Client: The target is a MORN repeat variant from Actinomycetes.

Target sequence: MRVEYDEVETETDLRVTYQGELFTGEVVERSPQGQIIAVTTYFKGIEDGPSAEWYPSGERRAEGSARYGTAVGVHEEWHRNGNPANRVQFDDQGRMLNCQRWAEDGTPIESYVAQG

Starting minibinder sequence: MSELEEMIRKFAEKLELEKRQVNELLKIVRPIEENPEAKRRIREILEEGLEALAKHIPKIVIYVIFKRILMGYLD

Modelled complex:
């Protein structure tokens, strides 16, 4: 099930509801011009599964995933020109295992590797 | 607009957070503003800690950390 961001309610504990029910499916956010700029996956009101973001001009901006409200796996972000901007690996508890950042021209800026 | 909400919006602008991420932080912080001690501690974190980290750590990580800190004040 896919619904618009303006159709859902977000609770204080970040659970998401649609028409009074905990939502399972995808929530879509659009730019003022109507282009999809974000898609987020929920299971029973909690972020769970893949997410993606785009610049309003259509280029990919970010991709990631969550497990029961917690960021997991690899989160990637790109500059508008398509070059990588950030890459972060999370463990299944949402802790950062490592991260890398790049300038718009592809030049590495910083990296970090956590122990353990 | 409250003091914490204004600070969070400025923080979100610096991190270029998406609308959804900003809305999440604002939803969490509203109950916290009713607790003066928690409000003071959150102000300190915003002023002293997270902006300095942004120089070295990807913005998504900072958002994840800050969201967890805020969630820790909810009962």
């Amino acid at each position: 099930m896919r619904v618009e961001y303006d159709e859902v309610e977000t609770e204080t504990d970040l659970r998401v509801t649609y028409q009074g029910e905990l939502f399972t499916g995808e929530v879509v956010e659009r730019s003022p011009q109507g282009q999809i700029i974000a898609v987020t996956t929920y299971f029973k009101g909690i972020e769970d599964g893949p997410s993606a973001e785009w610049y309003p001009s259509g280029e990919r901006r970010a991709e990631g995933s969550a497990r029961y409200g917690t960021a997991v796996g690899v989160h990637e972000e790109w500059h508008r020109n398509g070059n990588p901007a950030n890459r972060v690996q999370f463990d299944d508890q949402g802790r950062m295992l490592n991260c890398q950042r790049w300038a718009e021209d592809g030049t590495p800026i910083e990296s970090y590797v956590a122990q353990g | 607009m409250s003091e914490l909400e204004e600070m969070i919006r400025k923080f979100a602008e610096k991190l270029e957070l998406e609308k959804r991420q900003v809305n999440e932080l604002l939803k969490i912080v509203r109950p916290i503003e009713e607790n003066p001690e928690a409000k003071r501690r959150i102000r300190e974190i915003l002023e002293e800690g997270l902006e300095a980290l942004a120089k070295h750590i990807p913005k998504i990580v900072i958002y994840v950390i800050f969201k967890r800190i805020l969630m820790g004040y909810l009962d």

Consultant: Every structure and binding effect discussed here is computed, not measured.

Client: What does R20K in the binder do to the strength of the complex?

Consultant: It is predicted to weaken it. In helix 2, R20 rests against the target's Y5 and T40, hydrogen-bonds to T40 and forms a salt bridge with E47. The lysine variant has no reliable pose, but its result suggests that positive charge alone is insufficient here.

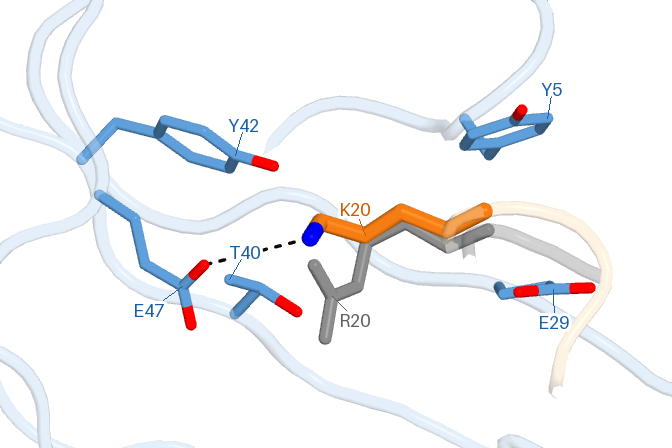
R20K beside target Y5, T40 and E47, with the old side chain gray, the new one orange and target residues blue. These views use one predicted model apiece and draw its polar contacts as dashes; the text goes by what most predictions agree on, which may be fewer bonds.

Client: For the P58L variant, which way does binding move?

Consultant: Downward, in the prediction. P58, in the loop before helix 4, nestles against target N86, V88, C99 and R101. Leucine cannot be placed with confidence; it may lack the compact shape and backbone restraint this site needs.

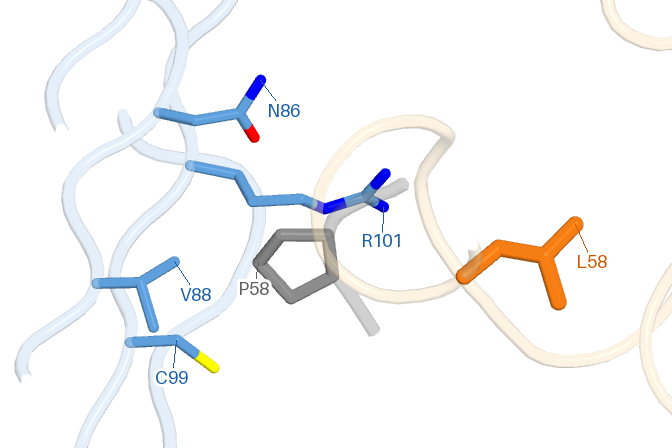
P58L laid onto the parent's pose, with target N86, V88, C99 and R101.

Client: Is binding gained or reduced with P58Y?

Consultant: Predicted binding is reduced. The pose is again uncertain, so I can only infer that a large aromatic ring fits poorly where proline sits.

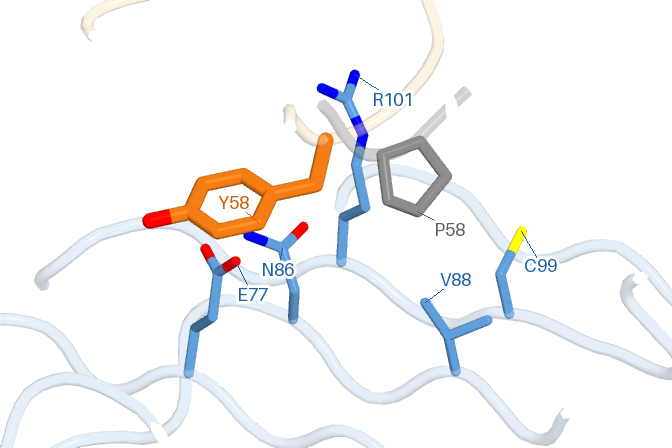
P58Y laid onto the parent's pose, with target E77, N86, V88, C99 and R101.

Client: What does K27I do to the complex?

Consultant: It strengthens the modelled complex, and this variant becomes the parent sequence. In helix 2, lysine touches only target T10, whereas isoleucine also reaches T12 and L14. A branched, nonpolar side chain plausibly suits that patch of threonine methyl groups and leucine. The gain comes even though binder R68 now lies near the similarly charged target R95.

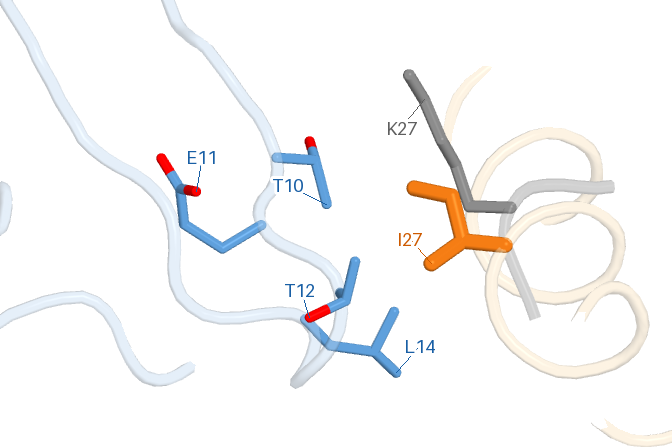
K27I with target T10, T12 and L14.

Client: In which direction does I27R take binding?

Consultant: Sharply downward, as computed. No dependable pose emerges, but a long, charged side chain probably gives up isoleucine's nonpolar fit against target T10, T12 and L14.

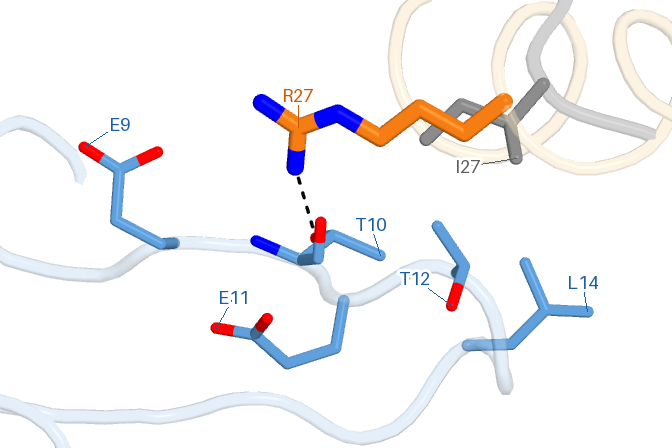
I27R with target T10, T12 and L14.

Client: Do we gain or lose binding with R20W?

Consultant: A large loss is predicted. Tryptophan's placement is unresolved, but it cannot reproduce arginine's salt bridge to target E47, and its bulk may be awkward beside Y5 and T40.

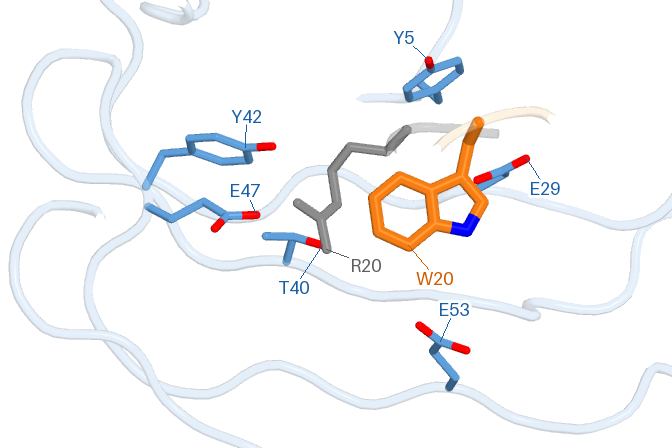
R20W with target Y5, T40, Y42 and E47.

Client: How does I27H affect the strength of the complex?

Consultant: It is expected to weaken it. Histidine still touches target T10 and L14 and adds a hydrogen bond to the T10 backbone, but loses T12. Among other shifts, binder E24 leaves target L14. The new polar contact apparently cannot make up for isoleucine's broader nonpolar coverage.

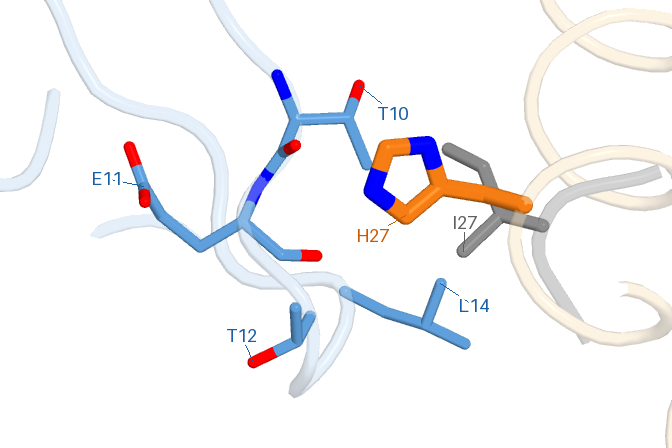
I27H with target T10, T12 and L14.

Client: Which way does binding go for the V61F variant?

Consultant: Predicted binding goes down. In helix 4, valine fits against target V88, F90 and M96, while phenylalanine keeps only M96. The ring seems too large to settle into this hydrophobic patch.

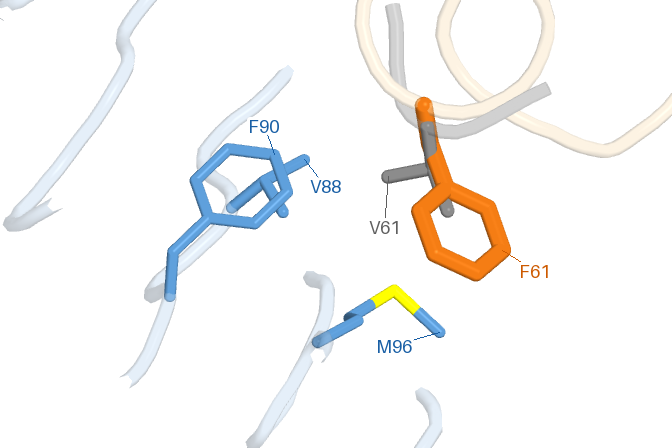
V61F with target V88, F90 and M96.

Client: Is binding gained or reduced with R20N?

Consultant: Greatly reduced, by prediction. There is no trustworthy pose to inspect, but short, neutral asparagine is unlikely to span target T40 and E47 as arginine does.

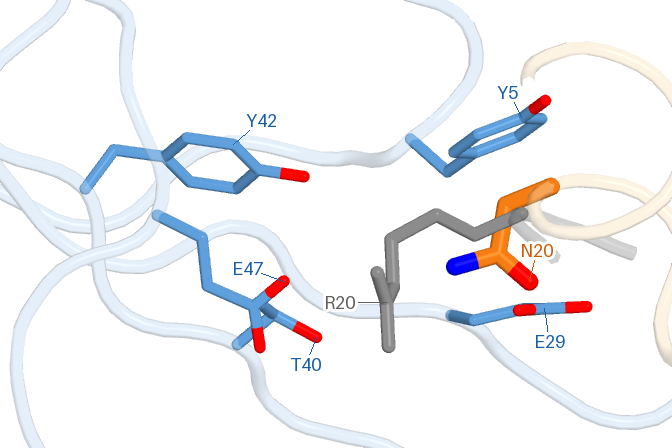
R20N with target Y5, E29, T40 and E47.

Client: What does E16P do to the complex?

Consultant: It is predicted to strengthen it, and joins K27I in the parent sequence. In a binder loop, E16 makes a salt bridge and a backbone hydrogen bond with target R61; proline simply leans against that arginine. Binder K19 also loses a salt bridge to target D6, while binder R68 moves away from target R95. These contacts do not readily explain the gain, though proline may stiffen the loop in a useful shape.

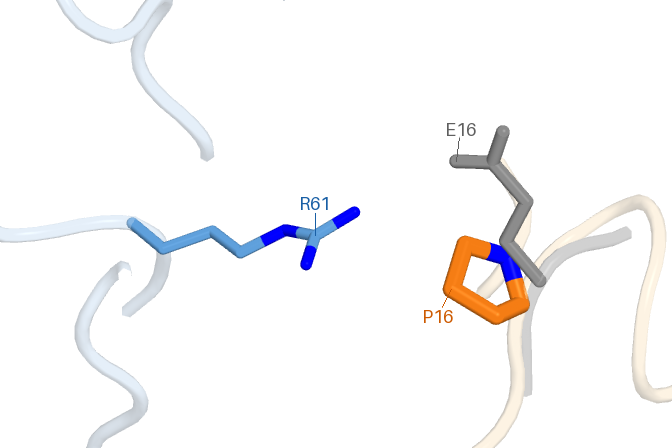
E16P with target R61.

Client: On this parent sequence, which way does R20N move binding?

Consultant: Steeply downward again in the prediction, with no reliable pose. The nearby proline does not appear to lessen the need for arginine's contacts with target Y5, T40 and E47.

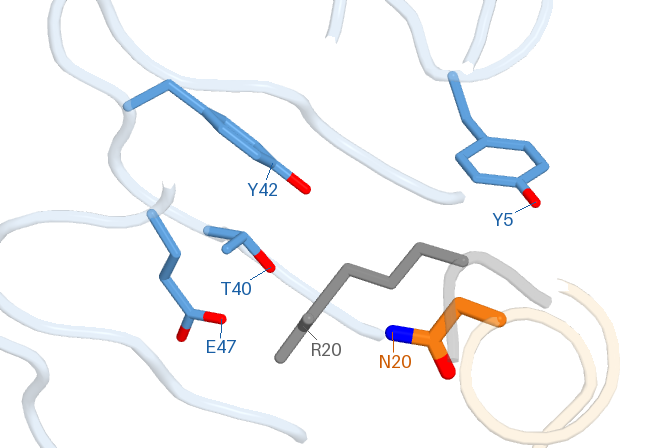
R20N with target Y5, T40, Y42 and E47.

Client: Does I60L raise or lower binding?

Consultant: It lowers computed binding greatly. Both side chains, in helix 4, touch target H75 and F90, and binder K19 even regains its salt bridge to target D6. The contacts leave this loss unexplained; the position of the side chain's branch may matter.

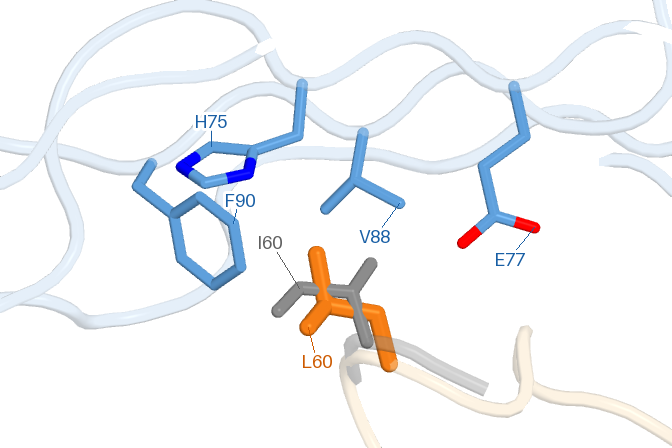
I60L with target H75 and F90.

Client: What happens to the strength of the complex with E18T?

Consultant: It rises greatly in the prediction, so the parent sequence now carries K27I+E16P+E18T. The binder's loop glutamate sits close to target E29 and E53, all negatively charged. Threonine keeps the packing against E53 without the charge, which probably relieves repulsion. Binder R20 also gains a backbone hydrogen bond with target E29, and binder K59 meets target E77.

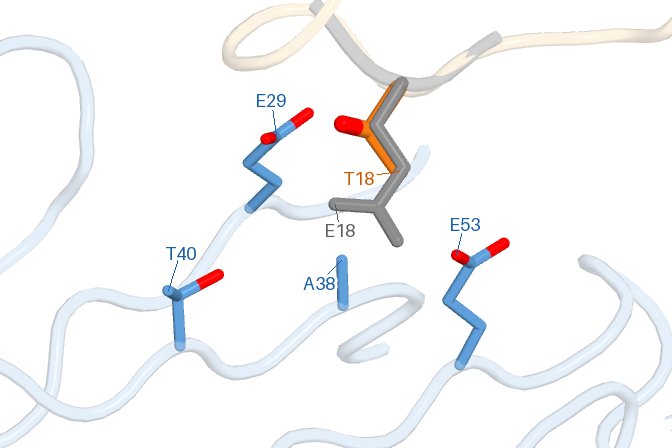
E18T with target E29, A38, T40 and E53.

Client: For the P58G variant, what is the direction of any change?

Consultant: Downward: modelled binding deteriorates. Glycine only grazes target E77, N86 and R101, giving up proline's contacts with V88 and C99. New hydrogen bonds appear elsewhere, but apparently cannot offset the lost packing and a looser loop.

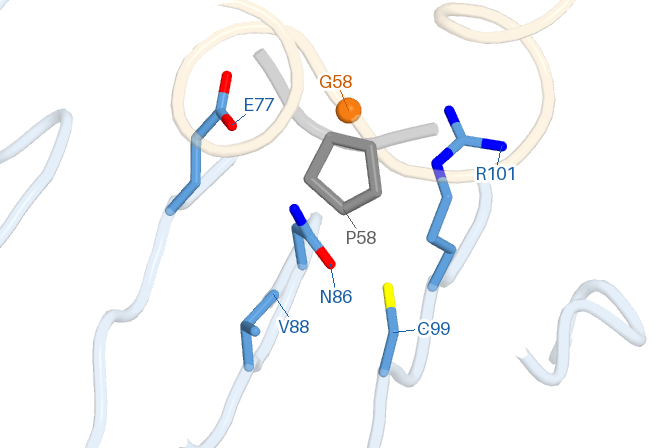
P58G with target E77, N86, V88, C99 and R101.

Client: Is binding gained or reduced with V61N?

Consultant: Much reduced, as predicted. Asparagine still touches target V88 and M96, but burying a polar amide against them is probably costly. Other contacts slip too, including binder P58 with target V88 and binder R68 with the backbone of target Q93.

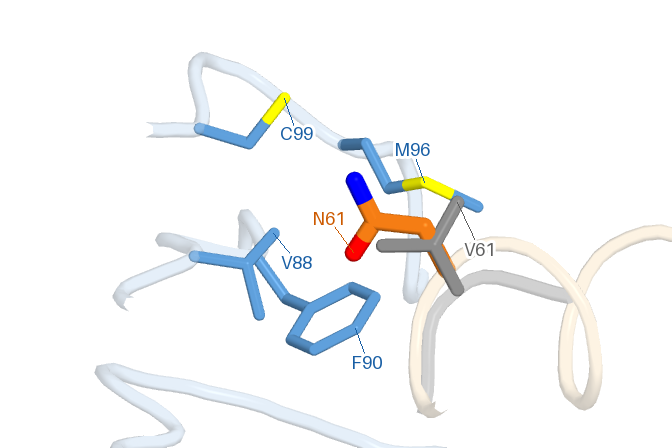
V61N with target V88, F90 and M96.

Client: What does N23F do to the complex?

Consultant: It is predicted to weaken it severely. N23, in helix 2, hydrogen-bonds to target Y5. Phenylalanine cannot make that bond and lies against target T10 instead, which seems a poor exchange.

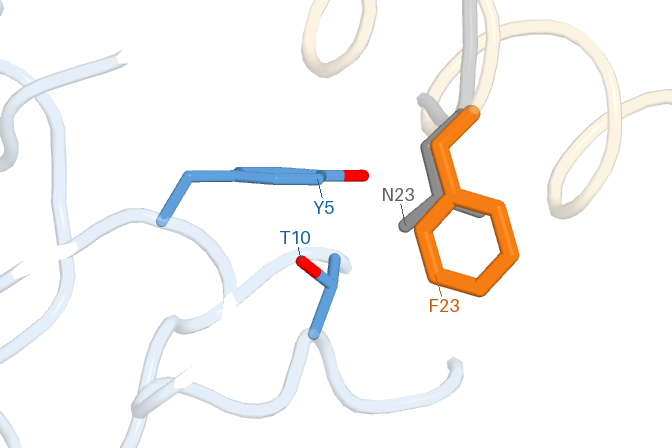
N23F with target Y5 and T10.

Client: Which way does binding shift with I60Y?

Consultant: Downward, in the model. Tyrosine keeps target H75 and F90 and adds A71, while neighboring binder K59 loses its contact with target E77. The larger ring may disturb the local fit despite reaching farther.

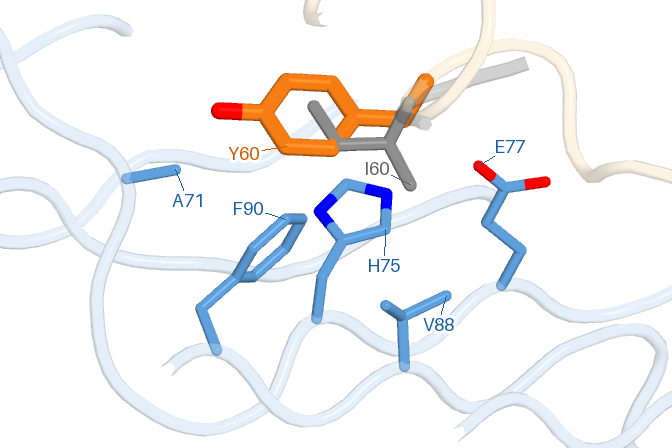
I60Y with target A71, H75, E77 and F90.

Client: Is binding gained or reduced with I28M?

Consultant: Neither; predicted binding is about the same. Both residues reach target L14 from helix 2, suggesting that either nonpolar shape serves. The parent sequence keeps isoleucine.

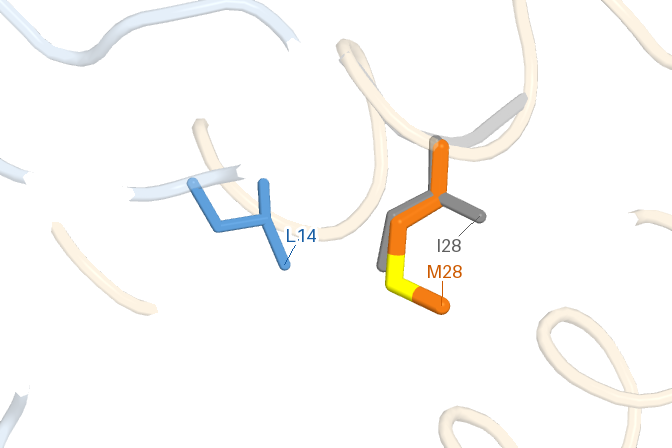
I28M with target L14.

Client: What does K59N do to the strength of the complex?

Consultant: It weakens the modelled complex greatly. In helix 4, lysine forms a salt bridge with target E53 and lies against E77. Asparagine loses the bridge and scarcely reaches E77, so both length and positive charge probably matter on this acidic surface.

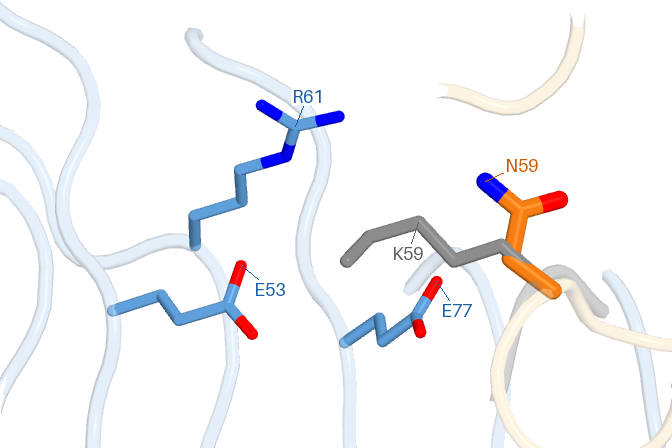
K59N with target E53, R61 and E77.

Client: Which design comes out best overall?

Consultant: The one with the replacements E16P+E18T+K27I. It is predicted to bind far better than the starting sequence, and its interface is modelled with confidence.

Final sequence: MSELEEMIRKFAEKLPLTKRQVNELLIIVRPIEENPEAKRRIREILEEGLEALAKHIPKIVIYVIFKRILMGYLD

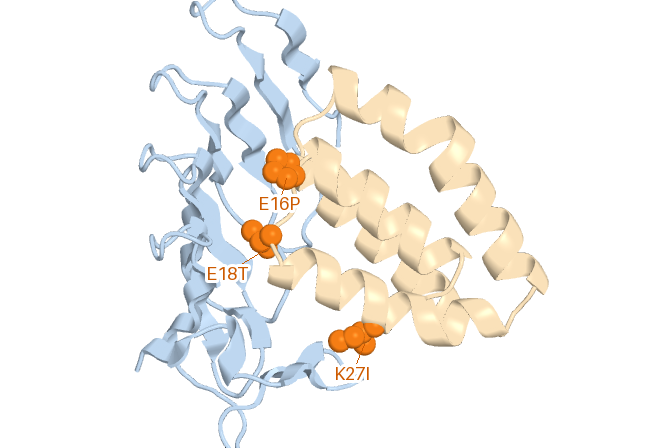
The whole final complex, with the target pale blue, the binder pale orange and the side chains of E16P+E18T+K27I as orange spheres.

Client: What does this target want from a binder?

Consultant: The predictions favor matching its acidic surface: long, positive side chains at binder R20 and K59 to pair with target E47 and E53, and neutral threonine at binder position 18. At position 20, even lysine falls short of arginine.

They also favor closely fitted nonpolar residues. Binder I27 covers target T10, T12 and L14; binder I60 meets target H75 and F90; and binder V61 meets target V88 and M96. Binder position 28 accepts isoleucine or methionine. Proline is preferred at loop positions 16 and 58, and asparagine at 23 supplies a hydrogen bond to target Y5.

On the same predicted evidence, avoid negative charge at binder position 18, polar or charged residues at 27, a polar amide at 61, short neutral residues at 20 or 59, and aromatic rings at 20, 23, 58, 60 or 61. Even isoleucine to leucine at 60 is costly, so similar chemistry does not guarantee a similar fit.